# Mutations at the interface between a nanobody and Imm1

Target, immunity protein Imm1 from Pseudonocardiaceae: MAELGVWYDQDSRDAYDEGDPVIPMRTAAELDALIERVRADTVAHRCPAMIQVGILGNEGYPVLEVGLGQDKGFIHYHAHDAGRTIGDGDPATTVEYVYMGSLSDVPADSEVPIETVRRGLHEFLATGTRPSVVSEEP

Starting nanobody binder: QVQLQESGGGLVQPGGSLRLSCAASGSSISGYDVGWYRQAPGKQREPVAISAPSGRKSYAEPVKGRFTISRDNAQNKVYLQMNSLKPEDTAVYYCWLMGFLTRRKSWGQGTQVTVSS

Modelled complex:
């Protein structure tokens, strides 16, 4: 079982700090509580938030970029291989998520139901490897 | 300990373009968030652009569509292409790098961009 690190920043006001540490996550219950906190914090925002998720103790990879919208979200997985969730959105368009006070364009077909995102994160917590909901890059 | 050095700033007329460069030494930028902040006189430092380790790019709303961030991991450099510059873009532009585990930014010294007719 992995211990995850989650980073979440709504407004980028920490630019001059010594750096906020990642939030450690050891259990599915802790992960679910963080997911709901992010979604609640951003319900009135123009765009949903994107967070970063990694494994504590690792340098760099694997890293997940995770969108946490109200009904939908996404997972982009990065290691030596790459992958992403693939849903039913228009692959020719993008949707916006906020990361560190900035707007990130994400392919609309990366979005899946939020429960699929939750399931993928639970799997990553349990295994430390690419979630089954994340398609392999060919 | 990483060191960052910006270059490419200067004086440019409205509507013009500049390309900022940031050379990193002491550590590879691979696997790190890298980006740009700017600070205008009397204002707080504000985000401009981010290049994630994946290559995903993010932009502050005032610059989206006009600025393009890029990175060259092999040459250990980060770039900011600034097009359609406006007087409001006048600021010192800072390059930064941040590791996932520490969430602490390393900053460059900054390069001045002045947009004036």
């Amino acid at each position: 079982m992995a211990e995850l690190g989650v980073w979440y920043d709504q407004d980028s006001r920490d630019a001059y700090d010594e750096g906020d540490p990642v939030i450690p996550m050891r259990t599915a219950a802790e992960l679910d509580a963080l997911i709901e906190r992010v979604r609640a914090d951003t319900v009135a925002h123009r765009c949903p938030a994107m967070i970063q998720v990694g494994i504590l103790g690792n340098e760099g990879y694997p890293v997940l970029e995770v969108g946490l919208g109200q009904d939908k979200g996404f997972i982009h997985y990065h290691a030596h291989d790459a992958g992403r969730t693939i849903g039913d959105g228009d692959p020719a368009t993008t949707v916006e998520y906020v990361y560190m006070g900035s707007l990130s364009d994400v392919p609309a077909d990366s979005e899946v139901p939020i429960e699929t995102v939750r399931r993928g994160l639970h799997e990553f917590l349990a295994t430390g490897t690419r979630p089954s909901v994340v398609s392999e890059e060919p | 300990q990483v060191q960052l050095q910006e270059s490419g700033g200067g004086l440019v007329q409205p509507g013009g373009s500049l390309r900022l460069s940031c050379a990193a030494s002491g550590s590879s930028i691979s696997g790190y968030d890298v980006g740009w902040y700017r600070q205008a006189p009397g204002k707080q430092r504000e985000p401009v652009a981010i290049s994630a380790p994946s290559g995903r790019k993010s932009y502050a709303e005032p610059v989206k569509g006009r600025f393009t961030i890029s990175r060259d991991n092999a040459q250990n450099k980060v770039y900011l292409q600034m097009n359609s510059l406006k007087p409001e873009d006048t600021a010192v532009y800072y390059c930064w790098l941040m590791g996932f585990l520490t969430r602490r930014k390393s900053w460059g010294q900054g390069t001045q961009v002045t947009v004036s007719s």

The site consisted mainly of target strands, presenting hydrophobic Met50, Tyr99 and Met100 alongside polar Gln52 and Glu65, with neighbouring loops. The binder met it with all three binding loops (CDR1 to CDR3) and part of its framework. Numbering is sequential along each chain and follows no antibody scheme. All structures and binding outcomes here were computed rather than measured.

## 1. Binder Met98

The variant with arginine in place of Met98, in CDR3, was predicted to bind more tightly than the starting design. Methionine had rested against target Met100, whereas arginine lay against target Trp7 and hydrogen-bonded to target Gln52. A long chain with a polar tip may have suited this mixed surface. The mutation was kept.

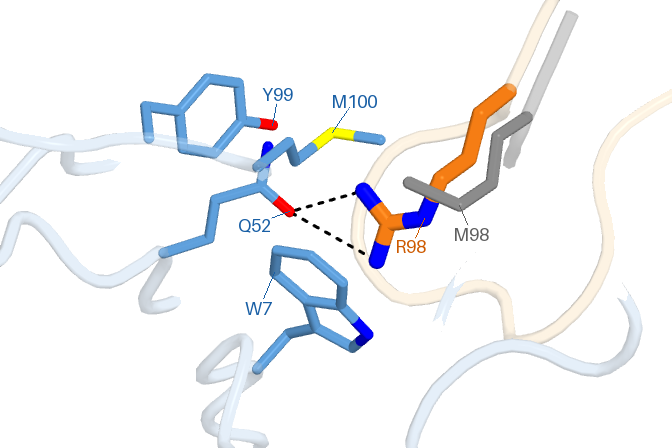
Arginine (orange) in place of binder Met98 (gray), with target Trp7, Gln52, Tyr99 and Met100 in blue. Throughout, dashed lines are the polar contacts of just the one model drawn; some don't hold up in repeat predictions, and the text doesn't count them.

## 2. Binder Lys57

With alanine in place of Lys57, in CDR2, predicted affinity worsened against the best design so far. Both residues only grazed the target, and the loss of a hydrogen bond between binder Arg103 and target Gly19 offered no direct explanation. Lysine stayed.

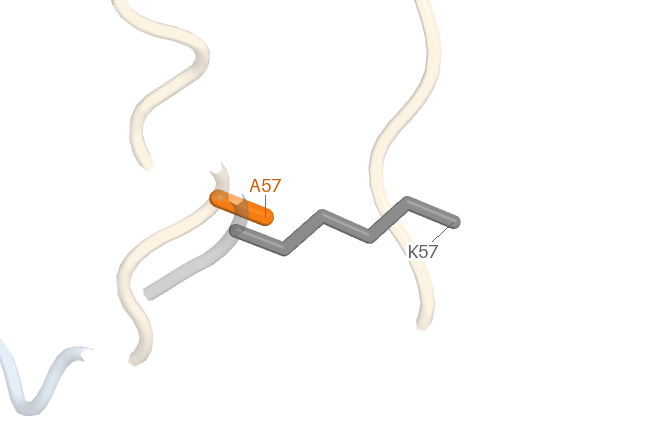
Alanine in place of binder Lys57, with no target residue near enough to draw.

## 3. Binder Tyr59, Leu101 and Arg104

Carrying glycine in place of Tyr59 (CDR2), isoleucine in place of Leu101 and tyrosine in place of Arg104 (both CDR3), the binder formed a weaker modelled interaction than the best design so far. The pose shifted, position 59 lost its backbone hydrogen bond to target Leu103, and binder Asp33 lost its bonds to target Gln52 and Tyr99. Flexible glycine may have loosened the backbone pairing, but no mutation was isolated. None was kept.

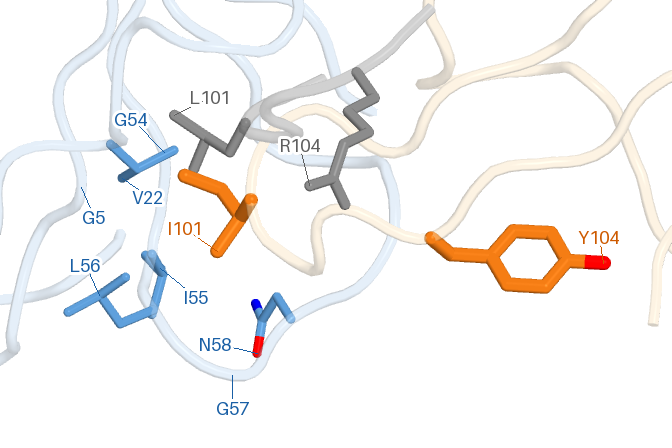
Isoleucine and tyrosine in place of binder Leu101 and Arg104, with target Gly5, Gly54 and Leu56.

## 4. Binder Ala52, Ser58 and Thr102

With methionine in place of Ala52, alanine in place of Ser58 (both CDR2) and aspartate in place of Thr102 (CDR3), predicted engagement of the target intensified. Where Ala52 had scarcely reached, methionine lay against target Met50, Glu65 and Tyr99. Binder Ala58 still touched target Ser102 and Ser104, without serine's hydrogen bond, and binder Asp102 made no stable contact. Fuller packing plausibly helped, although the contributions were not separated here. All three were carried forward.

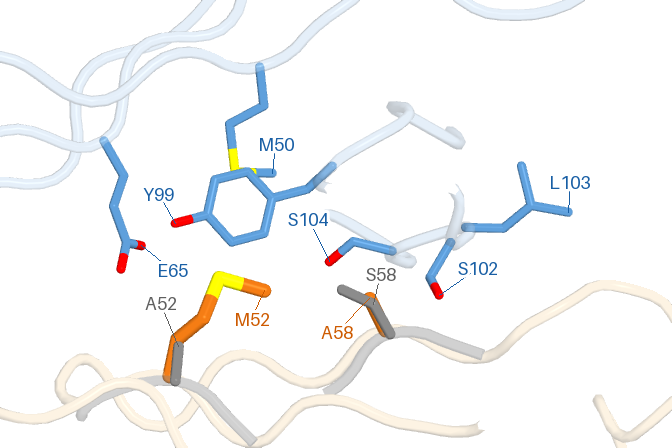
Methionine and alanine in place of binder Ala52 and Ser58, with target Met50, Glu65, Tyr99 and Ser104.

## 5. Binder Tyr59

Relative to the best design so far, leucine in place of Tyr59 left the computed interaction about the same. The hydrogen bond to target Leu103 persisted, consistent with its joining two backbones and needing no aromatic ring. Tyrosine stayed.

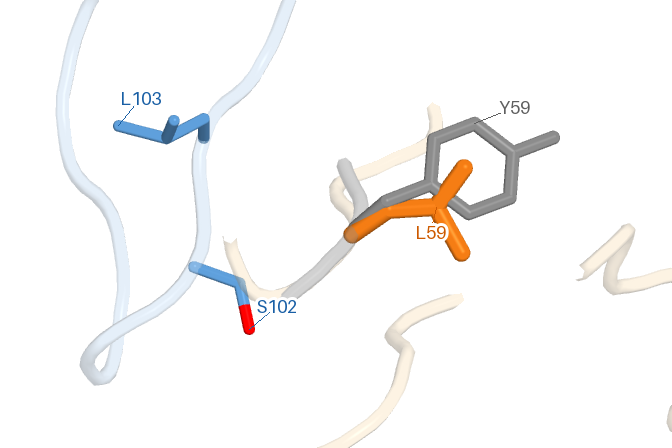
Leucine in place of binder Tyr59, with target Ser102 and Leu103.

## 6. Binder Tyr59, Leu101 and Lys105

The variant with arginine in place of Tyr59, isoleucine in place of Leu101 and tyrosine in place of Lys105 (CDR3) was predicted to bind less tightly than the best design so far. Arginine formed salt bridges with target Glu96 and Asp105, but binder Lys64 lost its own bridge to the latter. Position 101 left target Gly5, Gln52 and Gly54 for Leu56 and Glu59, while position 105 left target Met100 for the loop around Tyr16. The cause remained unresolved, and the set was dropped.

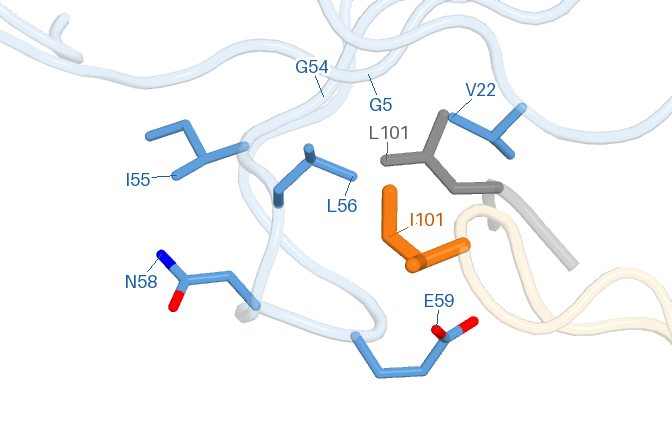
Isoleucine in place of binder Leu101, with target Gly5, Gly54, Leu56 and Glu59.

## 7. Binder Arg98

With threonine in place of Arg98, predicted affinity was roughly maintained. Threonine gave up arginine's contacts with target Trp7, Gln52 and Tyr99, so these appeared dispensable in this background. New packing of binder Tyr37 against target Tyr16, and binder Leu101 against target Leu56, may have compensated. Arginine stayed.

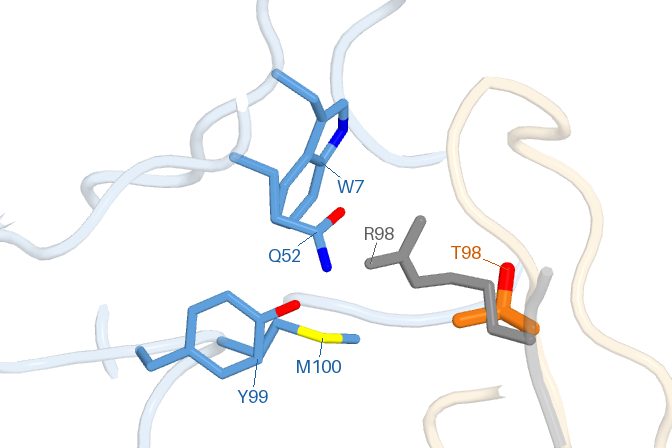
Threonine in place of binder Arg98, with target Trp7, Gln52, Tyr99 and Met100.

## 8. Binder Ser54, Tyr59 and Leu101

Carrying lysine in place of Ser54 (CDR2), phenylalanine in place of Tyr59 and serine in place of Leu101, the binder formed a far weaker predicted interaction than the best design so far. It could not be placed reliably, so its contacts were unknown. The mutations removed a hydroxyl beside target Glu65 and a hydrophobic side chain over target Gly5 and Gly54, and either loss may have mattered. None was kept.

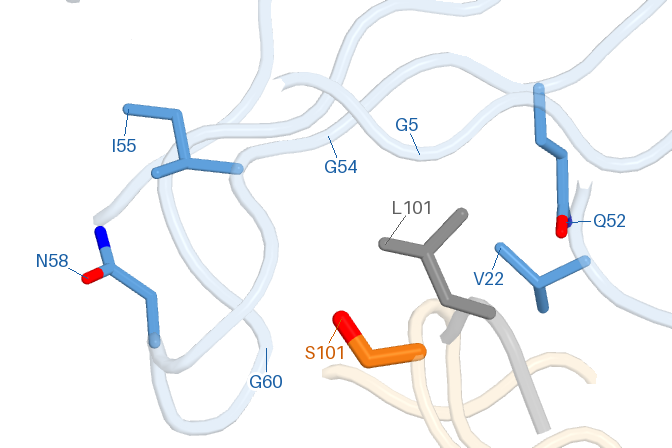
Serine in place of binder Leu101, with the variant laid onto the earlier design's pose beside target Gly5, Gln52 and Gly54.

## 9. Binder Lys57 and Gly99

With alanine in place of Lys57 and tyrosine in place of Gly99 (CDR3), modelled engagement of the target intensified. Position 57 kept its backbone hydrogen bond to target Ser104, and the tyrosine made no lasting contact. Elsewhere, binder Pro53 met target Val63, and binder Ser54 added a backbone hydrogen bond to target Glu65. The benefit was probably indirect and, since the alanine alone had fared worse earlier, may have depended on the tyrosine or the intervening mutations. Both were carried forward.

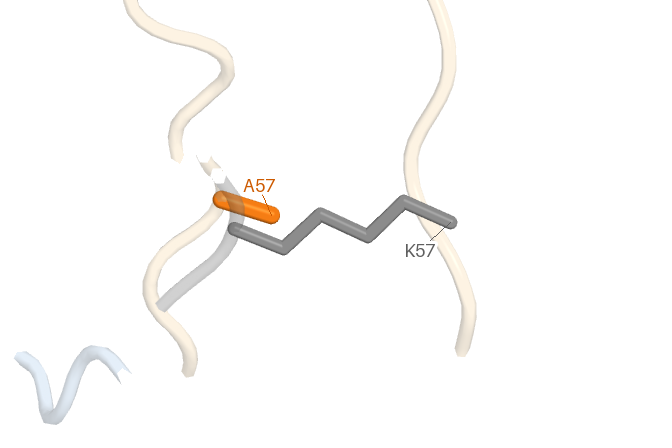
Alanine in place of binder Lys57, with no target residue within drawing distance.

## 10. Binder Met52 and Ala57

Relative to the best design so far, alanine in place of Met52 and leucine in place of Ala57 made the predicted interaction weaker. Position 52 lost target Met50 and Glu65, retaining only Tyr99, while leucine preserved the backbone bond to target Ser104. This fitted a space-filling role for methionine without isolating it. Neither mutation was kept.

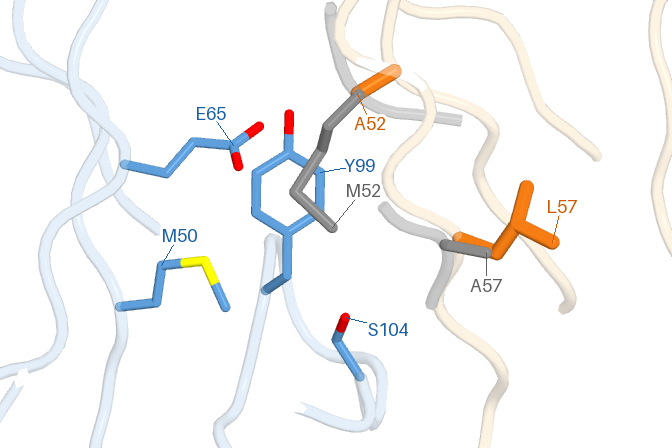
Alanine and leucine in place of binder Met52 and Ala57, with target Met50, Glu65, Tyr99 and Ser104.

## 11. Binder Pro53 and Leu101

The variant with leucine in place of Pro53 (CDR2) and valine in place of Leu101 was predicted to bind far less tightly than the best design so far. Leu101 had covered target Gly5, Gln52, Gly54 and Leu56, whereas the shorter valine merely brushed target Asn58. Binder Leu53 touched target Tyr61 and Val63, but neighbouring binder Ser54 lost its backbone bond to target Glu65. Shorter reach and the loss of proline's rigidity may both have contributed. The pair was dropped.

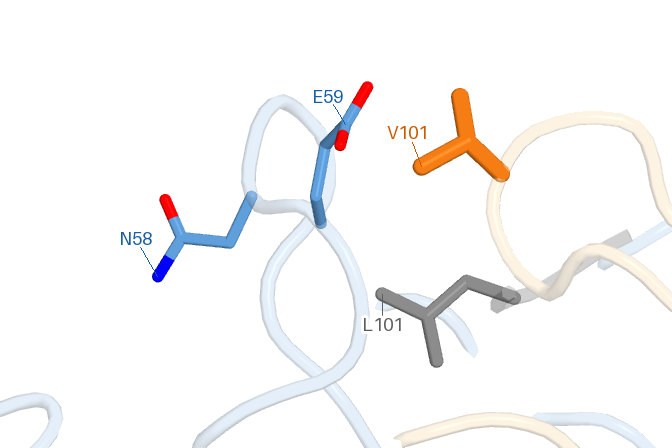
Valine in place of binder Leu101, with the old binder laid onto the new pose beside target Asn58 and Glu59.

## 12. Binder Pro53, Ala57 and Asp102

With valine in place of Pro53, glycine in place of Ala57 and tyrosine in place of Asp102, predicted affinity worsened. Position 53 moved from target Val63 to Tyr61, glycine kept the backbone bond to target Ser104, and the new tyrosine found no stable partner. Binder Ser54 again lost its backbone bond, and binder Arg56 left target Met50, suggesting a less well-held CDR2. None was kept.

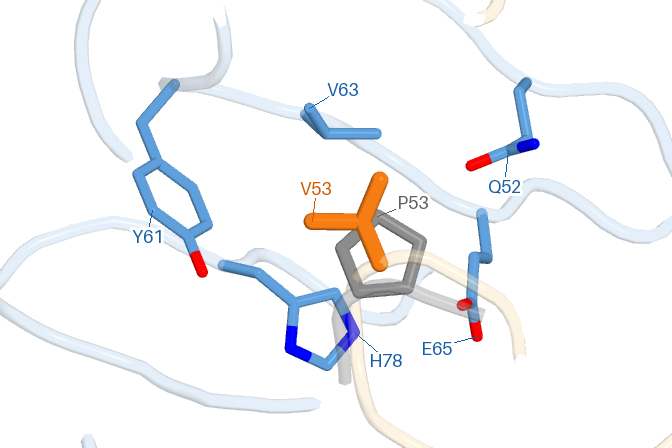
Valine in place of binder Pro53, with target Tyr61, Val63 and Glu65.

## 13. Binder Gly31, Arg98 and Leu101

Carrying glutamate in place of Gly31 (CDR1), methionine in place of Arg98 and phenylalanine in place of Leu101, the binder formed a weaker computed interaction than the best design so far. Glutamate lost glycine's backbone bond to target Tyr61 and sat near the like-charged target Glu59. Methionine touched only target Met100, and phenylalanine shifted onto target Gly54, Ile55 and Leu56. Any of these could have been responsible, and all were dropped.

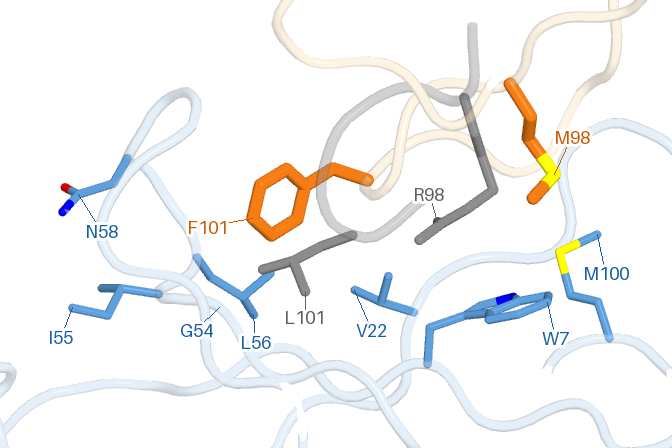
Methionine and phenylalanine in place of binder Arg98 and Leu101, with target Trp7, Gly54, Leu56 and Met100.

## 14. Binder Ser54 and Arg98

With phenylalanine in place of Ser54 and lysine in place of Arg98, predicted engagement of the target waned sharply. Phenylalanine exchanged both hydrogen bonds to target Glu65 for packing against target Tyr61 and His78. Lysine retained target Trp7 and Gln52 but lost Tyr99 and Met100. Because position 98 had earlier tolerated threonine, the bulky ring was the likelier cause, though it was not tested alone. Neither was kept.

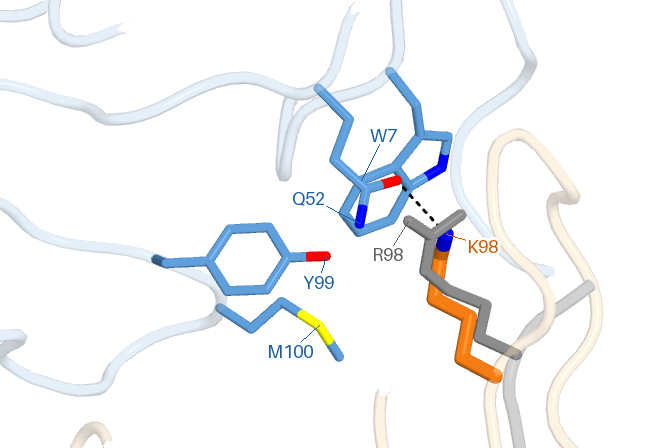
Lysine in place of binder Arg98, with target Trp7, Gln52, Tyr99 and Met100.

## 15. Binder Tyr59

Relative to the best design so far, arginine in place of Tyr59 made the modelled interaction weaker. Arginine kept the backbone bond to target Leu103 and added salt bridges to target Glu96 and Asp105. However, binder Met52, Pro53 and Ser54 each lost a contact with target Val63 or Glu65, suggesting that the new charge pairs came at the expense of CDR2's fit. Tyrosine stayed.

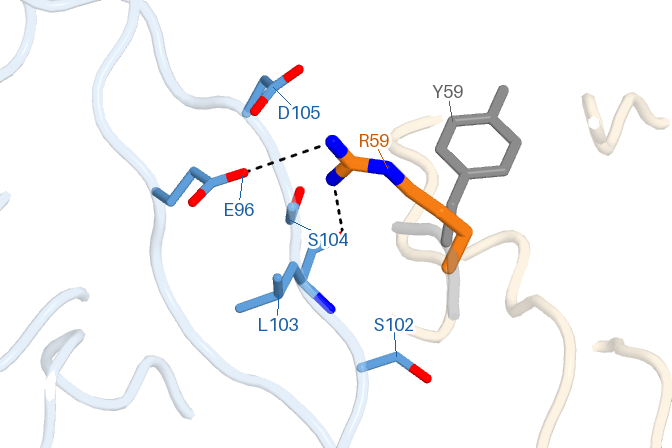
Arginine in place of binder Tyr59, with target Glu96, Leu103 and Asp105.

## The best design overall

Variant 9 was the best overall: QVQLQESGGGLVQPGGSLRLSCAASGSSISGYDVGWYRQAPGKQREPVAISMPSGRAAYAEPVKGRFTISRDNAQNKVYLQMNSLKPEDTAVYYCWLRYFLDRRKSWGQGTQVTVSS

It carried Met52, Ala57, Ala58, Arg98, Tyr99 and Asp102, and was predicted to bind far better than the starting design, through a confidently modelled interface.

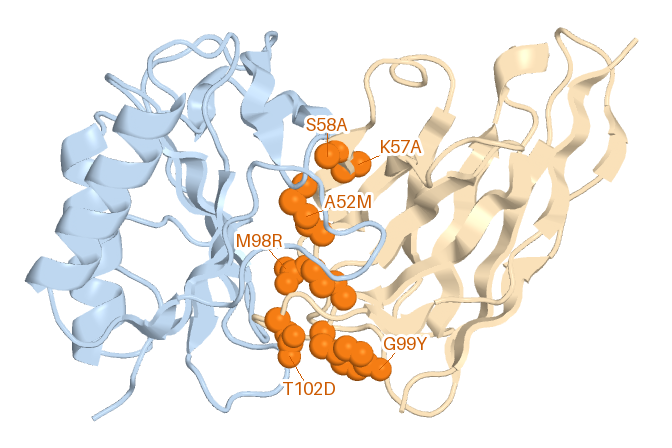
The final complex, with the target pale blue, the binder pale orange and the side chains that differ from the start as orange spheres.

## What Imm1 wants from a binder

The predictions favored a closely fitted CDR2: a long hydrophobic side chain at 52 against target Met50 and Tyr99, proline at 53 against target Val63, and a small hydrogen-bonding residue at 54 beside target Glu65. Binder positions 57 and 59 bonded through their backbones, and 59 accepted tyrosine or leucine. Binder Arg56, Glu61 and Lys64 supplied salt bridges but were never varied.

In CDR3, the predictions favored leucine at 101, over the surface left open by target Gly5 and Gly54. Arginine was preferred to methionine at 98, although threonine did about as well as arginine.

The predictions disfavored arginine at binder position 59 despite its added salt bridges, along with variants that shortened Met52, enlarged Ser54, or replaced Pro53 or Leu101. Those four preferences came from combined mutations and remained inferences.